The ribosomal silencing factor RsfS from Eubacteriales poses a mixed chemical problem: at the site considered here, aromatic and aliphatic side chains lie among acidic and basic ones. A binder has to cover the nonpolar surface without stripping water from charged groups that it cannot pair. The binder here is an antibody Fv, and all structures and outcomes come from computation, not from experiment.

Target sequence: MVDKKILDLATQIAGILEEKKAQDVRIFRVADRTVIADYFVIATGTSSTHVKALTDEVEFKLGEEGKYPTHSEGYDHAGWIVLDYDSILVHVFQKDSREFFKLEKLWADAEEIKSHMDAKKEGNGK

Starting Fv: VH: QVQLKQSGPGLVAPSQSLSITCTVSGFSDNSYITSWVRQPPGKGLEWLGVIFLGQITNYNSALKSRLTISKDNSKSQVFLKMNSLQSEDTARYYCASGSPDSQRFDYWGQGTSVTVSA VL: DVLMTQSPLSLPVSLGDQASISCRSSQSLLSSNGNNYLEWYLQKPGQSPKLLIYKASNRASGVPNRFSGSGSGTDFTLKISRVEAEDLGVYYCFQNYGVPDTFGGGTKLEIK

This is the structural model for those sequences.
């Protein structure tokens, strides 16, 4: 199914972010809330350098599979970087920016996908 | 140097739609956040909505059924559309922008005066 | 929605006076990272609003040091240590922590 392929890609992206030590990686299904994407993948980096490294790694790994973002925003500032993979928006924040912009609160009722967390190591607390 | 320039009609018939364009220059790679604010004559400021990175929007609760904020990154333009205008929508409309990391709106457009004839 | 209540509605002053404007929010604006997401704007007659203070106490670029903001949680104050003619206009508090964002009703600073 097309939705399963999109969910598999979102889960892959979350895995890349978790392997590179992103904090609080979450996936939300937003397809029935907005037309801009089917899924959001949201993560926190510990610094501007870490936020850039996280998004660079996502682009690198997906690029090896011939997948490229159609649009990206926020790289220079790195308080919040968006990678637009059409059906998936990847959001990587520094902690203060994640608190300020409150994306999770805007879609608090959206279904959270937790399958990527089934055997996860707890990645934050540092 | 960041600049916001607004364009749009000054007179709108009742029940019609309003469209205002805010042309934004001076930010790198179109990484800016834009809010819309209006002010009826002699009255205070009213926040209308915001567009974040990734085309993500949030709207004034009382007006959200009539509002659309969108962005064209290729033209560095942000748009406000409001449907079903009435005389109460007569106001000066402002766009305001800032970078995501500043978490504030440092730059304001000159405002667009909109009159809805009764 | 977060209700923002300003007082006074009108504040007549003489040039050189100290002025003090209050803003109260119906909900706390203090985030877990220690920031209060409260801003102050000045709108002079015929002009766009101009940001004076962000995060309750930080002066925006180019704002004179006679402007100071203070407060935390639900109670905030803007002070002007010596009012000048260019300070006259309407002052608005604004919160961008609760969803949606909201303005206070305004305080007009005017000459006696």
């Amino acid at each position: 199914m097309v939705d399963k392929k999109i969910l598999d890609l979102a889960t892959q992206i979350a895995g890349i972010l978790e392997e590179k030590k992103a904090q609080d990686v979450r996936i939300f299904r937003v397809a029935d809330r907005t037309v801009i994407a089917d899924y959001f993948v949201i993560a926190t980096g510990t610094s501007s350098t870490h936020v850039k490294a996280l998004t660079d790694e996502v682009e690198f790994k997906l690029g090896e599979e011939g997948k490229y973002p159609t649009h990206s925003e926020g790289y220079d500032h790195a308080g919040w970087i968006v990678l637009d993979y059409d059906s998936i928006l990847v959001h990587v924040f520094q902690k203060d920016s994640r608190e300020f912009f409150k994306l999770e609160k805007l879609w608090a009722d959206a279904e959270e996908i937790k399958s990527h967390m089934d055997a996860k190591k707890e990645g934050n607390g540092k | 140097q960041v600049q916001l320039k607004q364009s749009g009609p000054g007179l709108v018939a009742p029940s019609q739609s309003l469209s205002i364009t805010c042309t934004v220059s001076g930010f790198s790679d179109n990484s800016y956040i834009t809010s819309w604010v209006r002010q009826p004559p002699g009255k205070g400021l009213e926040w209308l909505g915001v567009i974040f990175l990734g085309q993500i929007t949030n709207y004034n609760s009382a007006l959200k059924s009539r509002l659309t904020i969108s962005k064209d990154n290729s033209k560095s333009q942000v748009f406000l559309k409001m449907n079903s205008l009435q005389s109460e929508d007569t106001a000066r409309y402002y766009c305001a922008s800032g970078s995501p990391d500043s978490q504030r709106f440092d730059y304001w457009g000159q405002g667009t005066s909109v009159t809805v004839s009764a | 929605d977060v209700l923002m209540t300003q007082s006074p509605l009108s504040l007549p002053v003489s040039l050189g006076d100290q002025a003090s404007i209050s803003c109260r929010s119906s909900q706390s604006l203090l985030s877990s990272n220690g920031n209060n997401y409260l801003e102050w704007y000045l709108q002079k007659p015929g002009q766009s609003p101009k940001l004076l203070i962000y995060k309750a106490s930080n002066r925006a670029s180019g704002v004179p040091n006679r402007f100071s903001g203070s407060g935390s949680g639900t109670d905030f104050t803007l002070k002007i240590s010596r009012v000048e003619a260019e300070d006259l206009g309407v002052y608005y508090c604004f919160q961008n922590y609760g969803v949606p964002d909201t303005f206070g009703g305004g305080t007009k600073l005017e000459i006696k």

Numbering is sequential along each chain and follows no antibody convention. Binder residues carry the prefix VH or VL, and all others belong to the target. In the starting model, CDR-H2 lies against target W80, V82, F101 and neighbouring nonpolar residues. CDR-H3 reaches H77, F100 and F101, while the VL loops meet the largely helical stretch from D96 to L106. Each step edits the parent sequence, meaning the best design up to that point.

The first step is VL S32->N in CDR-L1, where the serine hydrogen-bonds to target E99. Predicted binding after this edit is essentially unchanged, and the parent sequence stays. The asparagine only grazes E99, which suggests that this particular hydrogen bond adds little, as is common for polar groups that water can satisfy equally well.

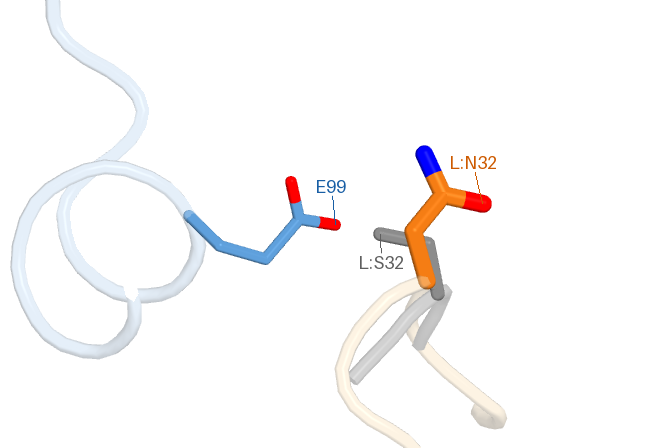
VL S32->N beside target E99, with the old side chain in gray, the new one in orange and the target in blue. Throughout, dashed lines are the polar contacts of just the one model drawn; only those that persist from model to model count as bonds in the text.

VL N33->K alters the adjacent asparagine, a hydrogen-bond partner of target D96. The resulting binder is predicted to underperform the parent sequence and is set aside. Although lysine could pair with an acid, it forms no salt bridge here. It leaves D96, rests against E99 and makes a backbone hydrogen bond there, while VL S31 also gains a bond to E99. These contacts apparently do not make up for leaving D96.

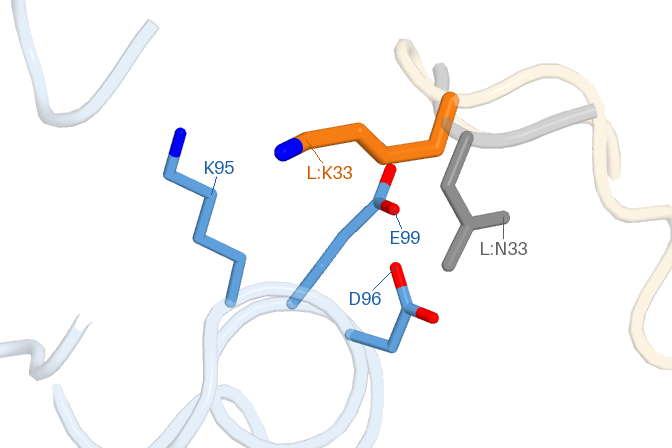
VL N33->K with target K95, D96 and E99.

VL P100->T replaces a CDR-L3 proline that has no persistent contact with the target. In the model, the edit appears to boost binding, and it enters the parent sequence. The threonine has no lasting target contact either. Elsewhere, VH D29 gains a hydrogen bond to the backbone of target Y75, and VL V99 comes away from L106. Releasing the proline's backbone constraint may let the loops settle differently, but the contacts do not explain the gain.

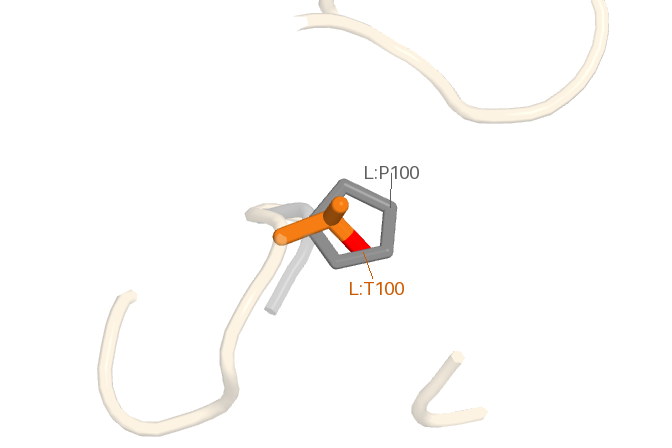
VL P100->T, with no target residue near enough to be drawn.

VH D101->Q removes the charge from a CDR-H3 residue that lies against target H77. Relative to the parent sequence, computed binding is about equivalent, so the aspartate stays. Glutamine rests on H77 too, and a hydrogen bond from VH S28 to target D76 is lost. In this background, the contact with the histidine does not seem to require a negative charge.

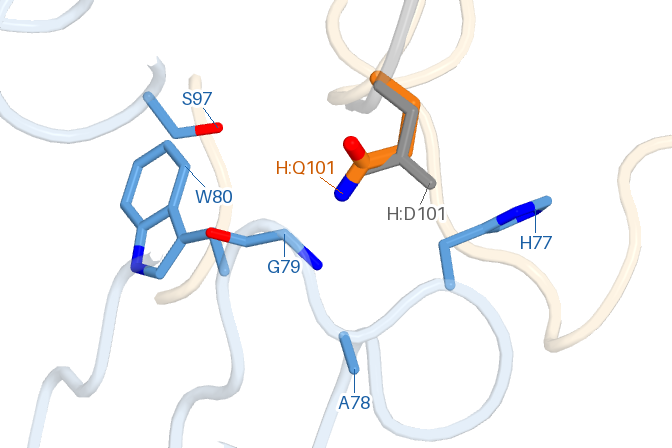
VH D101->Q with target H77, A78, G79, W80 and S97.

In CDR-H1, VH S31->K replaces a serine that hydrogen-bonds to the backbone of target G74. The edit probably impairs binding, according to the prediction, and is not kept. Lysine preserves the bond and also leans on G74, and new contacts form at target E73, E99 and F101. However, VH S28 and VH D29 lose their hold on the Y75 and D76 segment. The long side chain may displace the rest of CDR-H1 from this target loop.

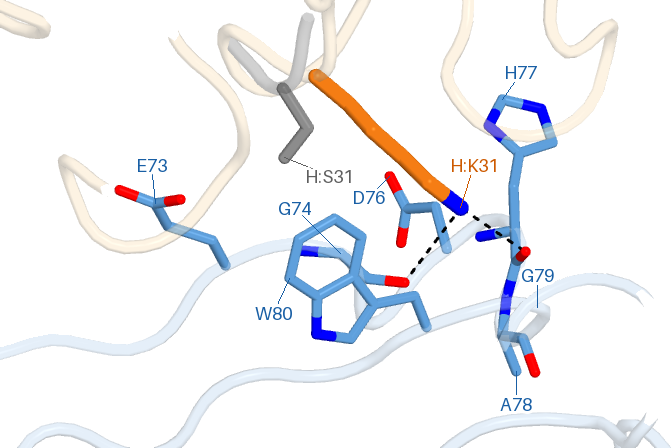
VH S31->K with target E73, G74 and D76 through W80.

VL Y37->N shortens a CDR-L1 side chain whose ring sits against target F100. This binder is expected to roughly match the parent sequence, which keeps its tyrosine. Asparagine still reaches F100, so an aromatic ring seems unnecessary at this position.

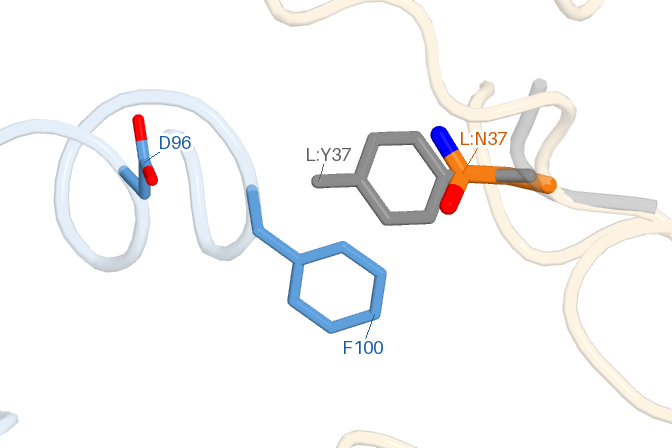
VL Y37->N with target D96 and F100.

VH F52->P changes the CDR-H2 phenylalanine that contacts both target W80 and F101. The edit appears to compromise modelled binding severely and is discarded. Proline touches W80 but no longer reaches F101, and the backbone hydrogen bond to target K102 shifts from VL Y97 to VL N96. The likely cost is the loss of a ring that bridges the target's aromatic side chains, although proline may also distort the backbone.

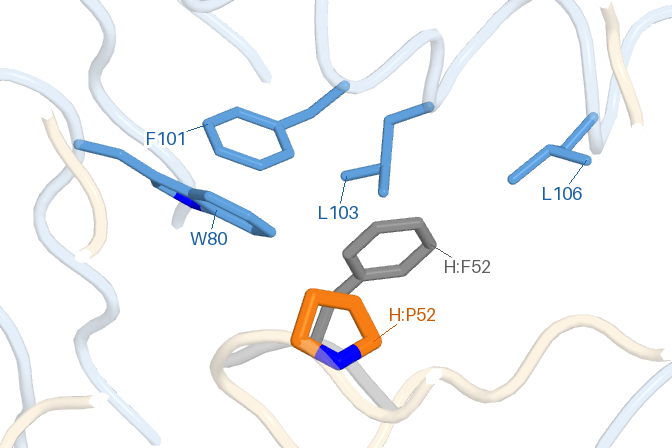
VH F52->P with target W80, F101, L103 and L106.

VL Y37->G returns to the tyrosine on target F100 and removes its side chain entirely. Compared with the parent sequence, predicted binding is about the same, and the edit is not adopted. Glycine makes no sustained target contact. Together with the asparagine variant, this implies that the position contributes little, perhaps because other binder residues also cover F100.

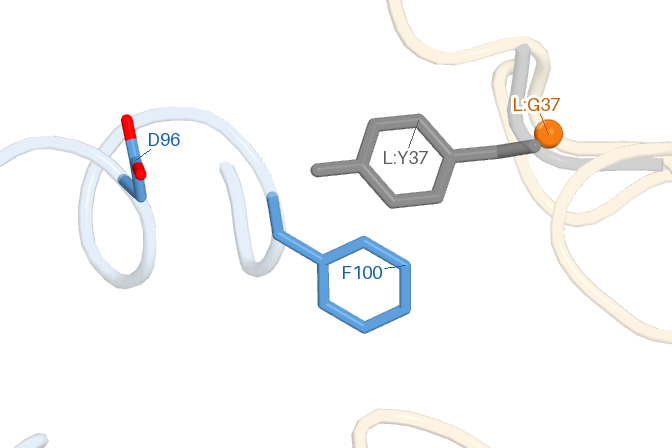
VL Y37->G with target D96 and F100.

VL N33->D converts the amide that hydrogen-bonds to target D96 into a carboxylate of similar shape. The computed result is weaker binding than that of the parent sequence, so asparagine remains. The new negative charge sits close to that of D96, and VH D29 loses its bond to the Y75 backbone. Repulsion is a plausible cause. Since lysine also fares worse, the position seems to suit a compact, neutral polar group.

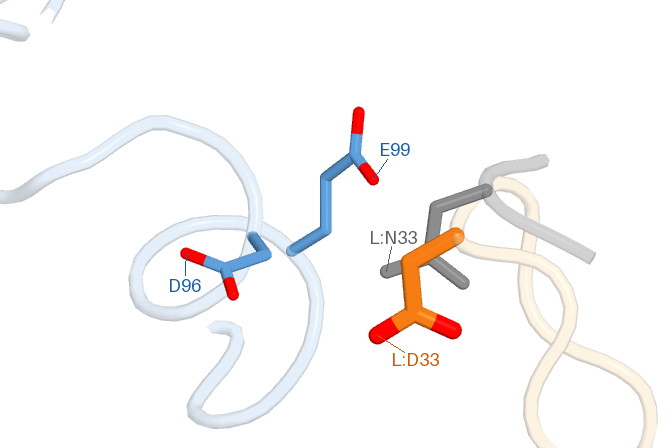
VL N33->D with target D96 and E99.

VH P100->I edits a CDR-H3 proline that, in the parent sequence, only brushes target H77 and F101. By the prediction, it probably improves binding, and it is carried forward. Isoleucine packs against both residues. VH D29 and VH S31 now engage H77 as well, and VH N73 bonds to E73, while CDR-H1 gives up contacts with Y75 and D76. The branched nonpolar side chain likely fills space that proline leaves open, with a possible contribution from the rearrangement around H77.

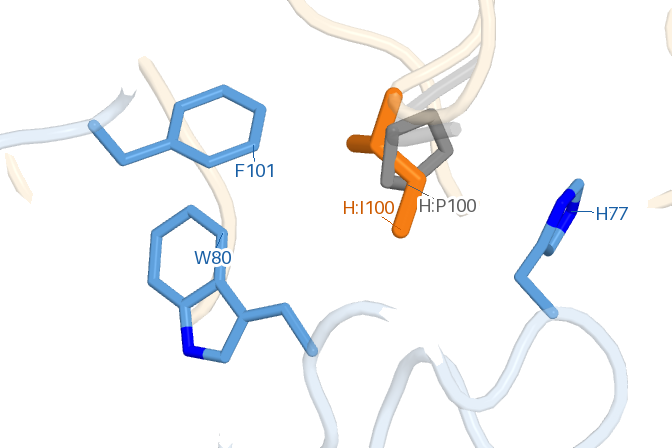
VH P100->I with target H77, W80 and F101.

VH L53->F enlarges a CDR-H2 leucine nestled against target E73, W80 and V82. Predicted binding after this edit is sharply reduced, and leucine is retained. Phenylalanine keeps those neighbours and adds G74, but the hydrogen bonds from VH S31 to the G74 backbone and from VH D29 to H77 disappear. The ring is probably too bulky for the space and crowds CDR-H1 away from its partners.

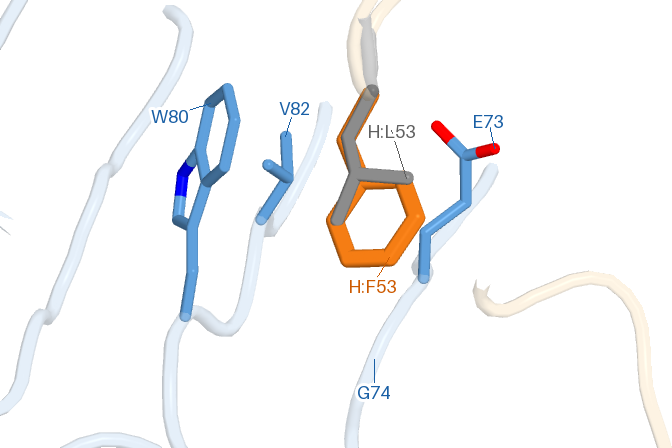
VH L53->F with target E73, G74, W80 and V82.

VH G54->A adds a methyl group to the next residue, whose backbone hydrogen-bonds to target E73. The edited binder is predicted to outbind the parent sequence and takes its place. Alanine keeps the same bond and adds no contact, and VH I56 loses touch with target F40, so the contacts offer no explanation. One possibility is that replacing the flexible glycine steadies the loop in its bound shape.

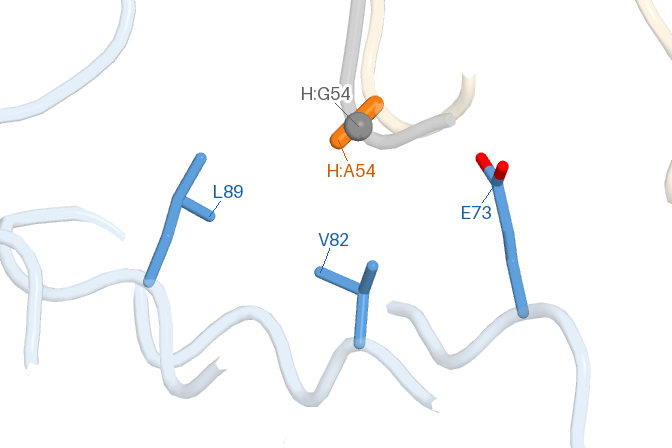
VH G54->A with target E73, V82 and L89.

VH Q103->D replaces a CDR-H3 glutamine that hydrogen-bonds to target S97 and lies against F100. In the calculation, the edit appears to weaken binding, and it is dropped. Aspartate keeps the F100 contact but not the bond to S97. CDR-L1 also rearranges: VL S32 loses its hydrogen bonding to E99 as VL S31 takes it up, and VL N33 moves from D96 to K95 and E99. A shorter side chain that cannot donate a hydrogen bond, and that brings negative charge toward an acidic helix, is plausibly a poor fit.

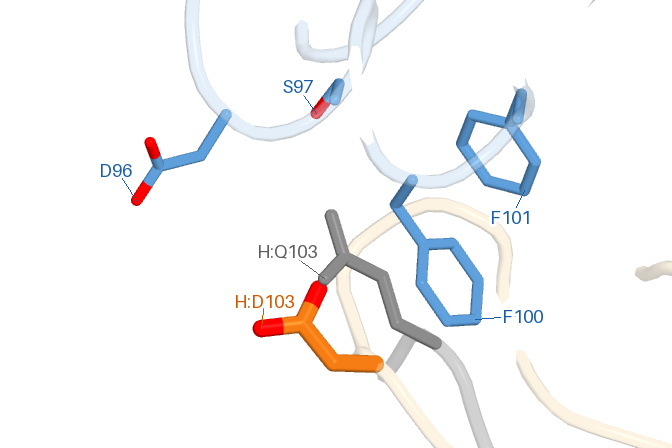
VH Q103->D with target D96, S97, F100 and F101.

VH A54->M lengthens the alanine that holds target E73 through its backbone. Set against the parent sequence, modelled binding is roughly equivalent, and alanine stays. Methionine preserves the bond and spreads over target H71, S72, E73, V82 and D84. Much of that surface is polar, so covering it with a flexible nonpolar chain may bring no net benefit. The result also fits the idea that either side chain steadies the loop.

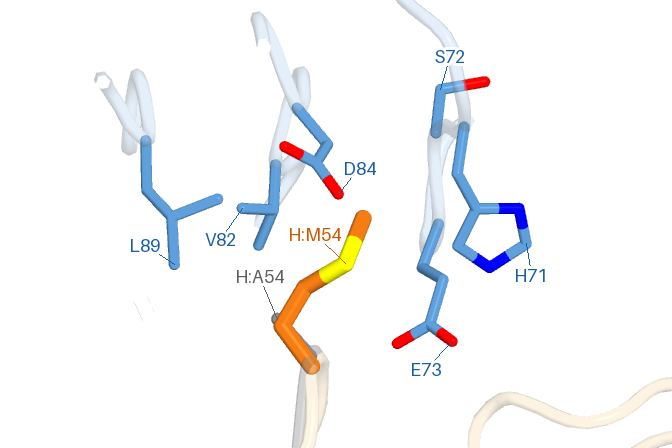
VH A54->M with target H71, S72, E73, V82, D84 and L89.

The best design overall carries VL P100->T + VH P100->I + VH G54->A. It is predicted to bind far better than the starting Fv, and its interface is modelled with confidence.

Final Fv: VH: QVQLKQSGPGLVAPSQSLSITCTVSGFSDNSYITSWVRQPPGKGLEWLGVIFLAQITNYNSALKSRLTISKDNSKSQVFLKMNSLQSEDTARYYCASGSIDSQRFDYWGQGTSVTVSA VL: DVLMTQSPLSLPVSLGDQASISCRSSQSLLSSNGNNYLEWYLQKPGQSPKLLIYKASNRASGVPNRFSGSGSGTDFTLKISRVEAEDLGVYYCFQNYGVTDTFGGGTKLEIK

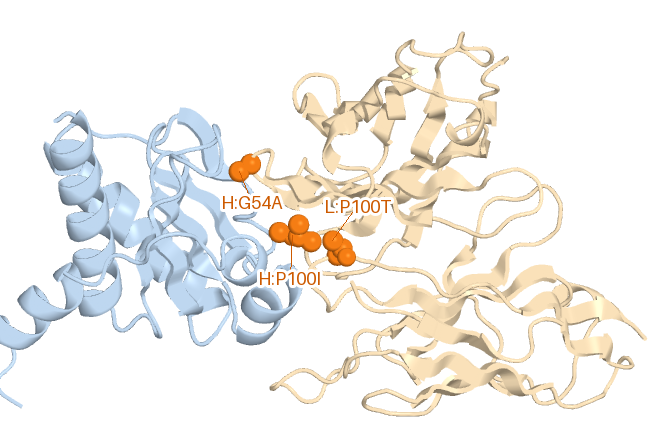
The final complex, with the target in pale blue, the binder in pale orange and the side chains that differ from the start as orange spheres.

For this target, the predictions favor a closely fitted nonpolar core over W80, V82 and F101: an aromatic ring at VH 52, leucine at VH 53 and isoleucine at VH 100, which also reaches H77. Around the core they favor neutral polar side chains, namely serine at VH 31 for the G74 backbone, glutamine at VH 103 for S97 and asparagine at VL 33 beside D96. Alanine is preferred to glycine at VH 54, and threonine to proline at VL 100, possibly through loop shape. VL 32, VL 37 and VH 101 tolerate the replacements tried, and extra bulk at VH 54 brings no further gain. The predictions argue against either charge at VL 33, lysine at VH 31 and aspartate at VH 103, and most strongly against proline at VH 52 or phenylalanine at VH 53.